# Nanobody substitutions against a DUF6869 domain-containing protein

Target, a DUF6869 domain-containing protein from Xanthomonadaceae: MEDSIDIETWANAFIELHSIEQEIDTDHPLWWAVERTFHGLRRDDAEDLWDFVLFVLGRRPNENVLSCLAAGPLEDLIAYDGKYFIDRIELLVLHDPAFKHLLGGVWQNQTPSDIWSRVEQCRGAAW

Starting nanobody, numbered sequentially along the chain: AVQLQASGGGFVQPGGSLRLSCAASGFDLIYFTIGWFRQAPGKEREFVSSIKVMLGSTNYADSVKGRFTISRDNSKNTVYLQMNSLRAEDTATYYCAKSFRPGWRGPYSYWGQGTQVTVSS

The two are predicted to dock like this:
Amino acid sequence: MEDSIDIETWANAFIELHSIEQEIDTDHPLWWAVERTFHGLRRDDAEDLWDFVLFVLGRRPNENVLSCLAAGPLEDLIAYDGKYFIDRIELLVLHDPAFKHLLGGVWQNQTPSDIWSRVEQCRGAAW
Amino acid sequence: AVQLQASGGGFVQPGGSLRLSCAASGFDLIYFTIGWFRQAPGKEREFVSSIKVMLGSTNYADSVKGRFTISRDNSKNTVYLQMNSLRAEDTATYYCAKSFRPGWRGPYSYWGQGTQVTVSS
Repeated sequence: MEDSIDIETWANAFIELHSIEQEIDTDHPLWWAVERTFHGLRRDDAEDLWDFVLFVLGRRPNENVLSCLAAGPLEDLIAYDGKYFIDRIELLVLHDPAFKHLLGGVWQNQTPSDIWSRVEQCRGAAW
Repeated sequence: AVQLQASGGGFVQPGGSLRLSCAASGFDLIYFTIGWFRQAPGKEREFVSSIKVMLGSTNYADSVKGRFTISRDNSKNTVYLQMNSLRAEDTATYYCAKSFRPGWRGPYSYWGQGTQVTVSS
């Protein structure tokens, strides 16, 4: 059942779910959009999660969505798969002020120190 | 009903150890960040440690780094705080709480009664 998933539909659901600062139950009708971000942490699905992050960011969502995007899937991608994405991250930061800002919401957690030092060097102010 | 129940507190001498438990009912911990907080009499509640439960990503207050370890047991829907090398300043009521949403670091909710930790010679 692992069909090619429509990234736009997923991104729109994530944005809707997180646009308002409210506590969200796992029985929310749009919960699947959050649950799927955890599935994307498997290596085979990491490219879809990366595309999802960029799609959500490209919709210019509000601060609540950006906070969830940074602290959730982007941070998790960097922690788990940072060596596969760090070159792309550094390149995006040079040309995308929104991505540079988004990266400021990412904490190190378990990110290996060599990857984290590169993230710190290219990101904007931490928030 | 959604609940988090902190337990495992007690009296211990300086340098001793305790293990606190935070057991969840009514929801699955694995999607959330669980935080441990503490409050001594007359002081503000302060952050101790947190874990993003699914990935096991951890964070610690500087005052407890190297002495405290947060962990989880998915089969018991429970998060633990192993406290070693305890000091008098660790004396407090310890609370656990759940983040409002996945990928969110706070605010936190479902504060229980807490569990008392007393470090005294």

All structures and outcomes here are computed predictions, with no binding measured in the laboratory.

1. What does p.Ser109Arg do in CDR3 of the starting binder, which has no reliable pose to read contacts from? Prediction: The variant underperforms in silico, so the starting design remains the reference, the best design so far. Its pose is also uncertain, leaving the decline unexplained.

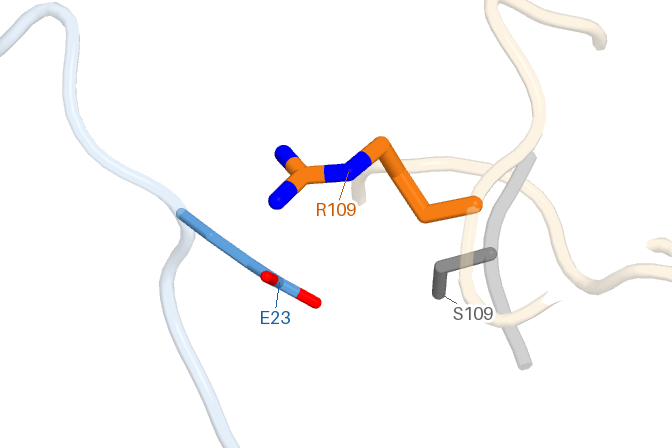
Binder substitution p.Ser109Arg near target Glu23, with the old side chain gray, the new one orange and the target blue. Dashes in these pictures mark polar contacts in a single prediction; the discussion ignores those that don't recur across predictions.

2. How does p.Phe100Leu/p.Arg101Ser fare, shrinking two CDR3 residues whose contacts are unknown? Prediction: It comes out about level with the reference and is not kept. The binder still has no dependable placement.

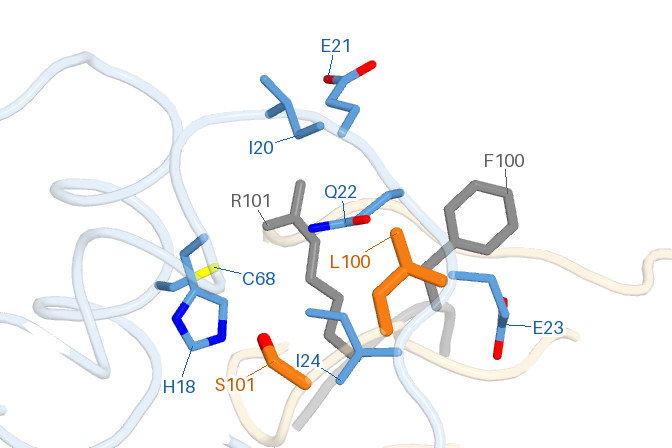
Binder p.Phe100Leu/p.Arg101Ser with target His18, Ile20 to Ile24 and Cys68.

3. What about p.Arg101Gly/p.Pro102Arg/p.Arg105Phe, at three CDR3 positions with no established partners? Prediction: This combination underperforms in silico and is dropped. Neither pose is certain enough to suggest why.

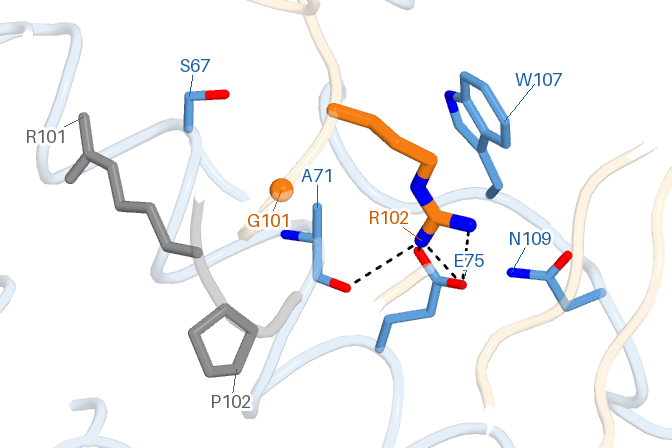
Binder p.Arg101Gly/p.Pro102Arg near target Ala71, Glu75 and Trp107, with the old binder laid onto the new pose.

4. What follows from p.Ser57Gly/p.Arg101Ser, trimming a CDR2 and a CDR3 residue, both without defined contacts? Prediction: The variant outperforms in silico and becomes the reference. A credible pose appears, with binder Gly57 grazing target Asn109 and Gln110, and binder Ser101 just reaching target His18, Ile24 and Cys68. Smaller residues may let the loops settle against the target. Ser101 brought no gain alongside Leu100, so Gly57 or the pairing may matter.

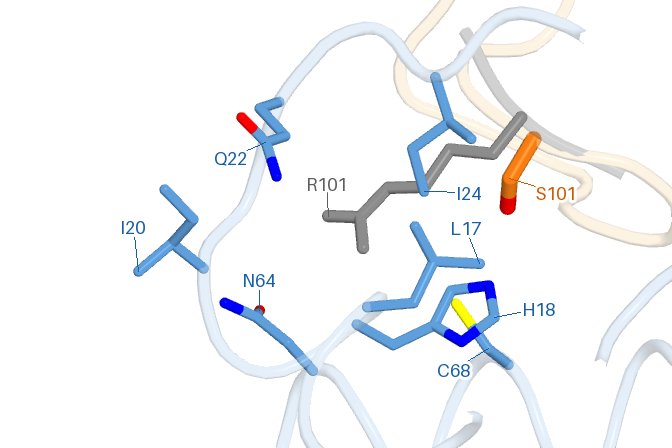
Binder p.Arg101Ser among target residues including His18, Ile24 and Cys68.

5. Binder Leu55 rests against target Phe38, Leu41, Asp76 and Tyr80, with a backbone hydrogen bond to Tyr80. Binder Gly57 skims target Asn109 and Gln110, and binder Gly103 skims target Ala71 and Gly72. What does p.Leu55Trp/p.Gly57Lys/p.Gly103Arg do? Prediction: It underperforms by a wide margin in silico and is discarded. The pose becomes unreliable, perhaps through added bulk or positive charge, but no single substitution can be blamed.

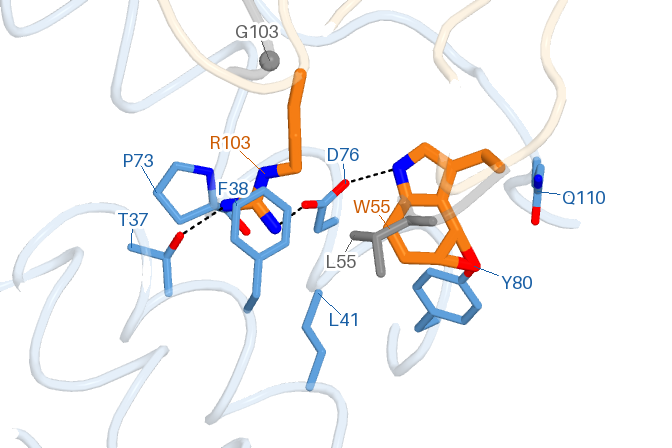
Binder p.Leu55Trp/p.Gly103Arg with target residues including Phe38, Leu41, Asp76 and Tyr80.

6. What is the effect of p.Val53Ala, at a CDR2 position with no consistent target contact? Prediction: The variant roughly matches the reference and is not adopted. Binder Ala53 meets target Phe38, and binder Trp104 trades target Ser67 for His18. Binder Leu55 and Tyr110 lose their packing against target Asp76 and Glu23, respectively, so gains and losses may cancel.

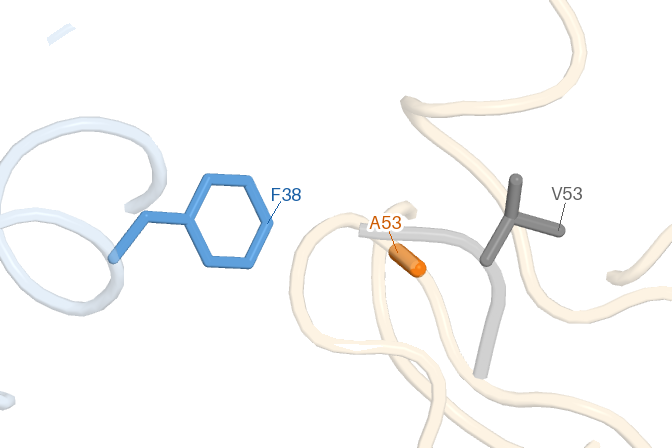
Binder p.Val53Ala beside target Phe38.

7. Binder Ser109 in CDR3 hydrogen-bonds to target Glu23. What happens with p.Ser109Glu? Prediction: In silico the variant underperforms heavily, and the reference stands. No trustworthy pose remains. Replacing a small hydroxyl group with a carboxylate probably sets up repulsion with Glu23 and its acidic loop.

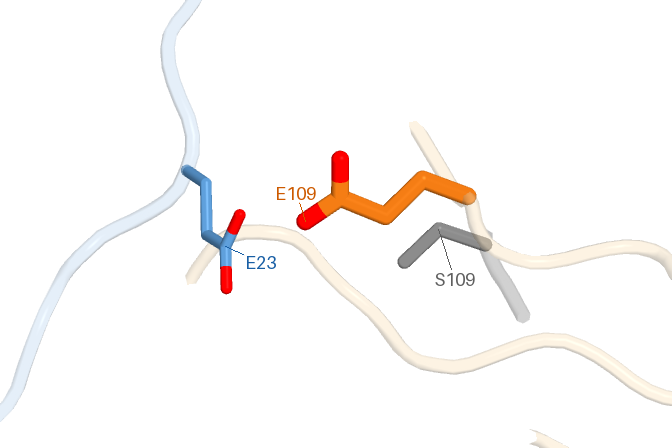
Binder p.Ser109Glu beside target Glu23.

8. Binder Asp28 in CDR1 has no stable partner, and binder Gly103 only brushes target Ala71 and Gly72. Binder Phe100 lies along target Glu21, Gln22 and Glu23, with a backbone-to-backbone hydrogen bond to Ile24. How does p.Asp28Thr/p.Phe100Leu/p.Gly103Phe compare? Prediction: It greatly outperforms in silico, and all three substitutions enter the reference. Binder Phe103 nestles among target Phe14, Val34, Thr37, Phe38, Gly72 and Pro73. Binder Leu100 preserves the old contacts, while Thr28 hardly reaches target Thr26. Elsewhere, binder Tyr31 gains a hydrogen bond to target Glu35 and packing against Phe38, and binder Ser101 settles on target Ile24. Binder Trp104 leaves target Ser67, and binder Ser109 loses its bond to target Glu23. An aromatic ring filling a largely nonpolar pocket between helices is the likeliest explanation, although this variant does not isolate it.

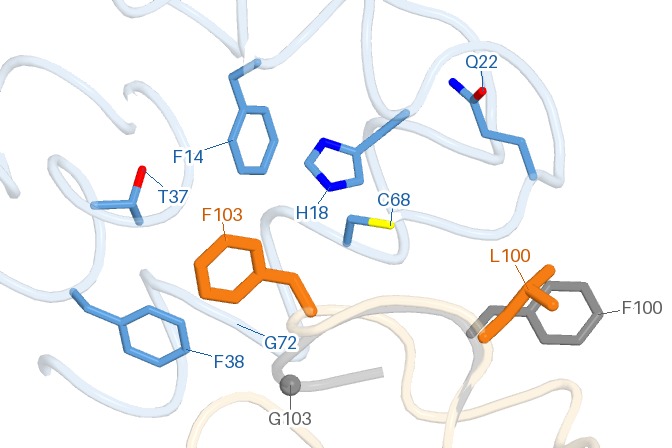
Binder p.Phe100Leu/p.Gly103Phe with target residues including Phe14, Gln22, Thr37, Phe38 and Gly72.

9. What comes of p.Thr33Asp, at a CDR1 residue that makes no lasting target contact? Prediction: Performance is essentially unchanged, and Thr33 stays. Binder Asp33 finds no partner either, which may explain why the charge is tolerated. Binder Tyr31 adds packing against target Glu35, while binder Leu100 loses it against target Glu21.

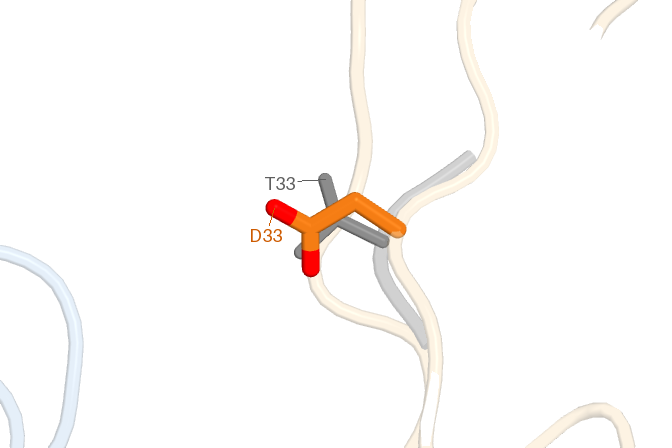
Binder p.Thr33Asp, with no target residue near enough to draw.

10. Binder Val53 still lacks a regular partner. What does p.Val53Ala do in the present reference? Prediction: It outperforms in silico and is carried forward. Binder Ala53 packs against target Phe38, and binder Met54 gains target Leu41. Binder Tyr31 gives up its hydrogen bond to target Glu35, and binder Leu55 its contact with target Asp76. The smaller side chain may seat CDR2 closer to this nonpolar patch. Because it was neutral in variant 6, its value appears to depend on the substitutions from variant 8.

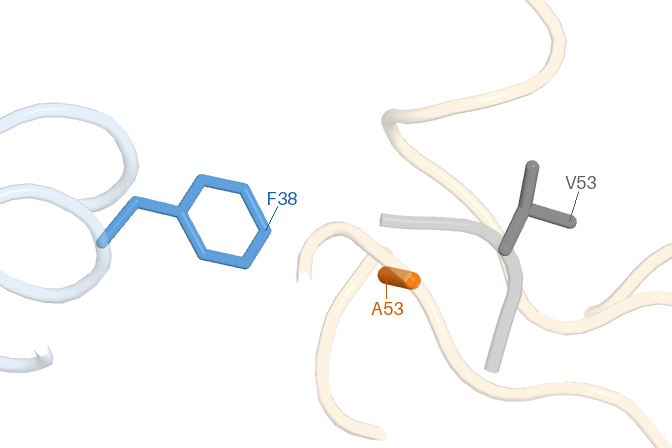
Binder p.Val53Ala next to target Phe38.

11. Binder Pro102 sits against target Ile24, Trp31, Val34 and Phe38. Binder Arg105 lies on target Ala71 and Trp107, forms a salt bridge with Glu75 and hydrogen-bonds to the backbone of target Gly105. How does p.Pro102Ile/p.Arg105Lys fare? Prediction: The pair underperforms severely in silico and is not kept. The binder can no longer be placed with confidence. Losing proline's constraint on CDR3 and arginine's spread of hydrogen-bond donors could both contribute.

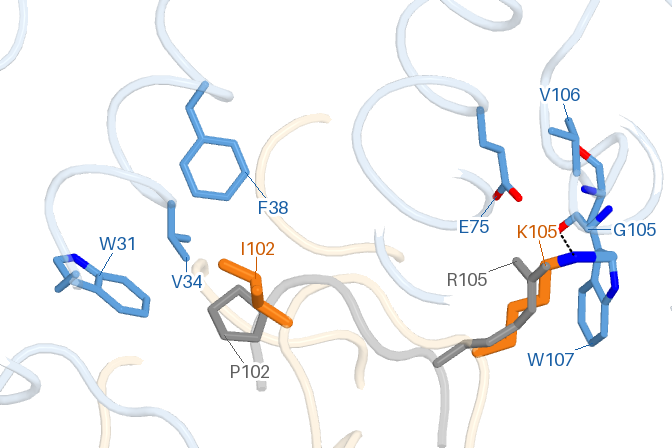
Binder p.Pro102Ile/p.Arg105Lys with target residues including Trp31, Val34, Phe38, Glu75 and Trp107.

12. What about p.Arg105Lys alone, replacing the arginine that engages target Ala71, Glu75, Gly105 and Trp107? Prediction: It underperforms in silico, and arginine is retained. Binder Lys105 keeps the packing and the backbone hydrogen bond but loses the salt bridge to target Glu75. Positive charge alone seems insufficient without arginine's reach and geometry. The larger drop in variant 11 suggests that Ile102 does additional harm there.

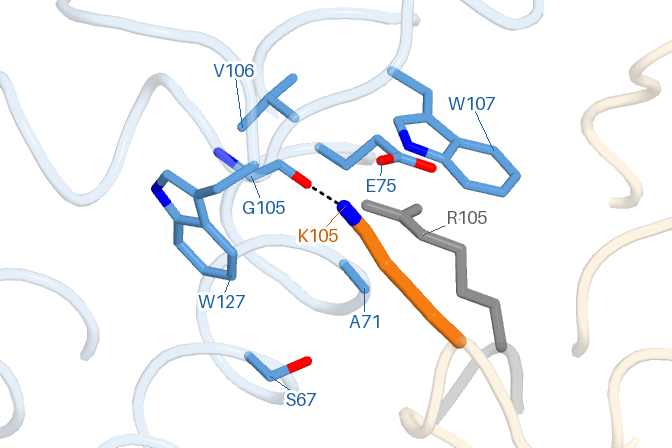
Binder p.Arg105Lys with target residues including Ala71, Glu75, Gly105 and Trp107.

13. What does p.Ile30Arg do at a CDR1 position without a persistent contact? Prediction: The result is on a par with the reference, which stays. Binder Arg30 likewise holds no target residue, probably explaining the tolerance. Binder Lys98 gains a salt bridge to target Glu23, while binder Met54 slips off target Leu41.

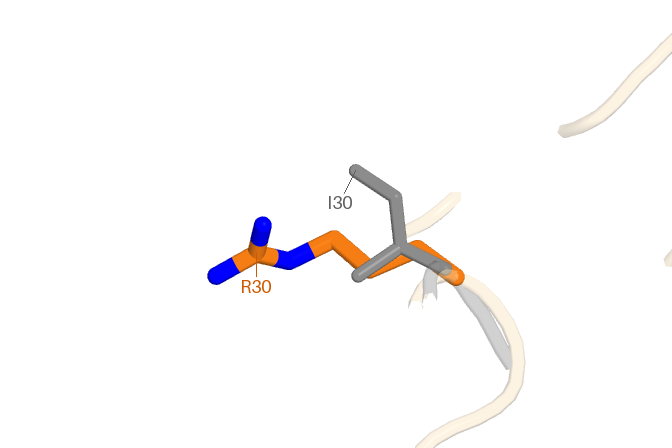
Binder p.Ile30Arg, with no target residue within drawing distance.

14. Binder Leu100 touches target Glu21 and bonds to the backbone of target Ile24, on which binder Ser101 rests. Binder Trp104 spans target Ile20, Glu21, Asn64 and Cys68. What follows from p.Leu100Tyr/p.Ser101Arg/p.Trp104Phe? Prediction: The variant strongly underperforms in silico and is set aside. Binder Tyr100 keeps the backbone bond but shifts to target Glu23, which also gains a hydrogen bond from binder Ser109. Binder Arg101 retains target Ile24 and bonds to the backbone of Ile20. Binder Phe104 reaches only target Ser67 and Cys68. The new hydrogen bonds may not repay the loss of tryptophan's bridge between loop and helix, though any of the three substitutions could contribute.

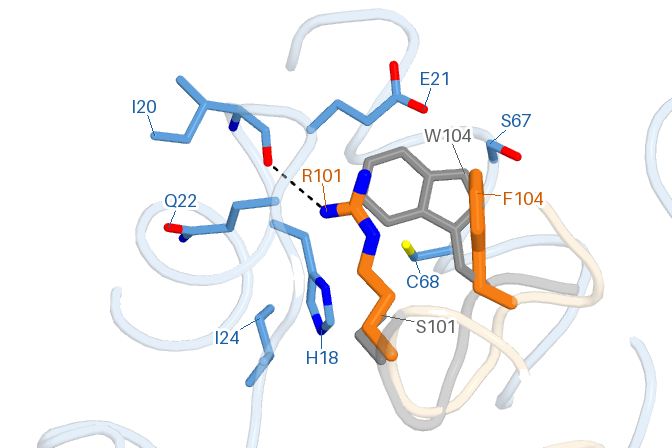
Binder p.Ser101Arg/p.Trp104Phe with target residues including Ile20, Glu21, Ile24, Ser67 and Cys68.

15. Binder Asn59 in CDR2 leans on target Trp107 and hydrogen-bonds to Asn109, while binder Pro102 contacts target Ile24, Trp31, Val34 and Phe38. How does p.Asn59Thr/p.Pro102Phe compare? Prediction: It underperforms sharply in silico, leaving the reference in place. Binder Thr59 keeps both interactions, but binder Phe102 exchanges target Phe38 for Asp25. Binder Met54 loses target Leu41, and binder Leu55 regains target Asp76. A large ring may fit poorly where compact proline sits, consistent with variant 11, although neither variant changes position 102 alone.

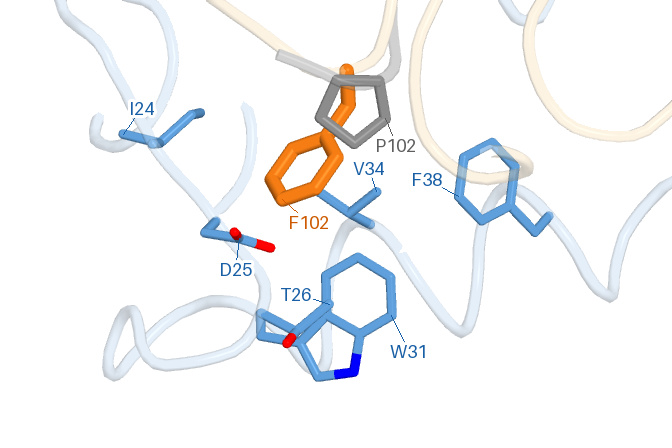
Binder p.Pro102Phe with target Ile24, Asp25, Thr26, Trp31, Val34 and Phe38.

16. Binder Gly57 lightly contacts target Tyr80, Asn109 and Gln110, and binder Ser99 has no regular partner. Binder Phe103 is surrounded by target Phe14, Val34, Thr37, Phe38, Cys68 and Gly72. What happens with p.Gly57Tyr/p.Ser99Gly/p.Phe103Pro? Prediction: This set underperforms greatly in silico and is dropped. Its placement is uncertain. Emptying the aromatic pocket is a plausible cause, as are crowding at position 57 and a reshaped CDR3 backbone.

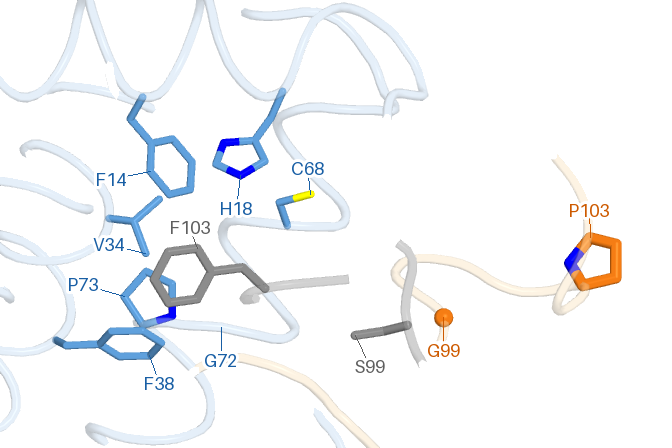
Binder p.Ser99Gly/p.Phe103Pro near target Phe14, Val34, Phe38 and Gly72, with the variant laid onto the reference pose.

17. In CDR2, binder Gly56 grazes target Tyr80, and binder Thr58 hydrogen-bonds to target Gln110. What is the effect of p.Gly56Arg/p.Thr58Ser? Prediction: The pair underperforms in silico and is not adopted. Binder Arg56 packs against target Phe38 and Asp76, forming a salt bridge with the latter, and binder Lys98 pairs with target Glu23. However, binder Ser58 loses the hydrogen bond and merely brushes target Asn109. Binder Tyr31 leaves target Phe38, and binder Met54 and Leu55 both leave target Leu41. The new salt bridges apparently fail to offset these losses.

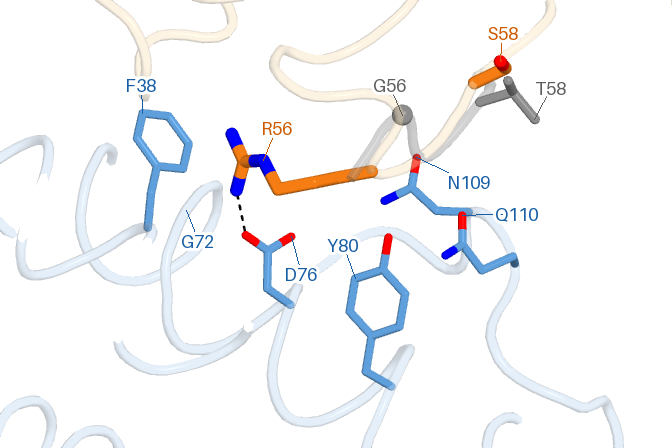
Binder p.Gly56Arg/p.Thr58Ser with target residues including Phe38, Asp76, Tyr80, Asn109 and Gln110.

18. Binder Gly56 borders target Tyr80, binder Phe103 fills the pocket by target Phe14 and Phe38, and binder Arg105 engages target Ala71, Glu75, Gly105 and Trp107. What does p.Gly56Ser/p.Phe103Ser/p.Arg105Tyr do? Prediction: In silico it underperforms by a large margin, and the reference holds. No convincing pose emerges. Serine cannot fill the pocket as phenylalanine does, and tyrosine cannot form the salt bridge, so two anchors are probably lost together.

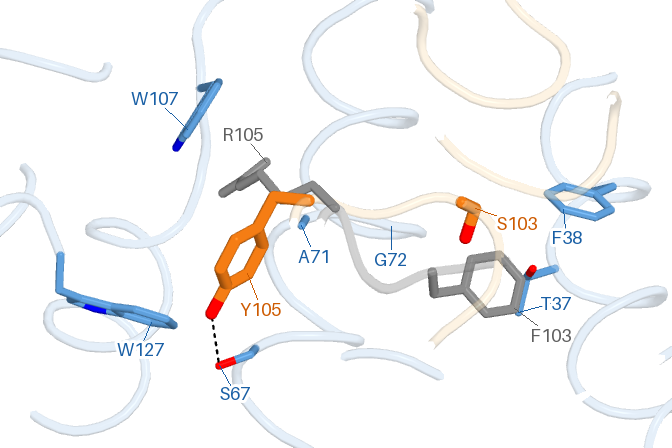
Binder p.Phe103Ser/p.Arg105Tyr with target residues including Thr37, Phe38, Ala71, Gly72 and Trp107.

The best design overall is variant 10, carrying p.Asp28Thr/p.Val53Ala/p.Ser57Gly/p.Phe100Leu/p.Arg101Ser/p.Gly103Phe. It far outperforms the starting nanobody in silico, and its interface is predicted with moderate confidence.

Final sequence: AVQLQASGGGFVQPGGSLRLSCAASGFTLIYFTIGWFRQAPGKEREFVSSIKAMLGGTNYADSVKGRFTISRDNSKNTVYLQMNSLRAEDTATYYCAKSLSPFWRGPYSYWGQGTQVTVSS

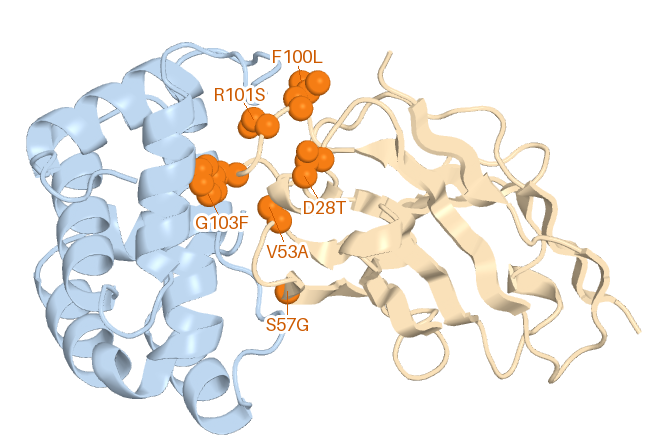
The whole final complex, with the target pale blue, the binder pale orange and side chains that differ from the start as orange spheres.

What does this target want from a binder? The predictions favor a CDR3 with compact Pro102 against target Trp31, Val34 and Phe38, aromatic Phe103 between the helices, and broad Trp104 linking target Ile20 and Glu21 to Asn64 and Cys68. These preferences are inferred from combined substitutions, whereas binder Arg105, paired with target Glu75, is favored over lysine in a direct comparison. Binder position 100 supplies a backbone hydrogen bond to target Ile24, with a small serine beside it at 101.

In CDR2, the predictions favor small residues at 56 and 57, and alanine at 53 in the background that includes Phe103. Nonpolar binder Met54 and Leu55 cover target Phe38, Leu41 and Tyr80, while polar binder Thr58 and Asn59 hydrogen-bond to target Gln110 and Asn109. The predictions argue against an acidic residue facing target Glu23, replacing the CDR3 anchors, or gaining salt bridges at the expense of packing around target Phe38 and Leu41.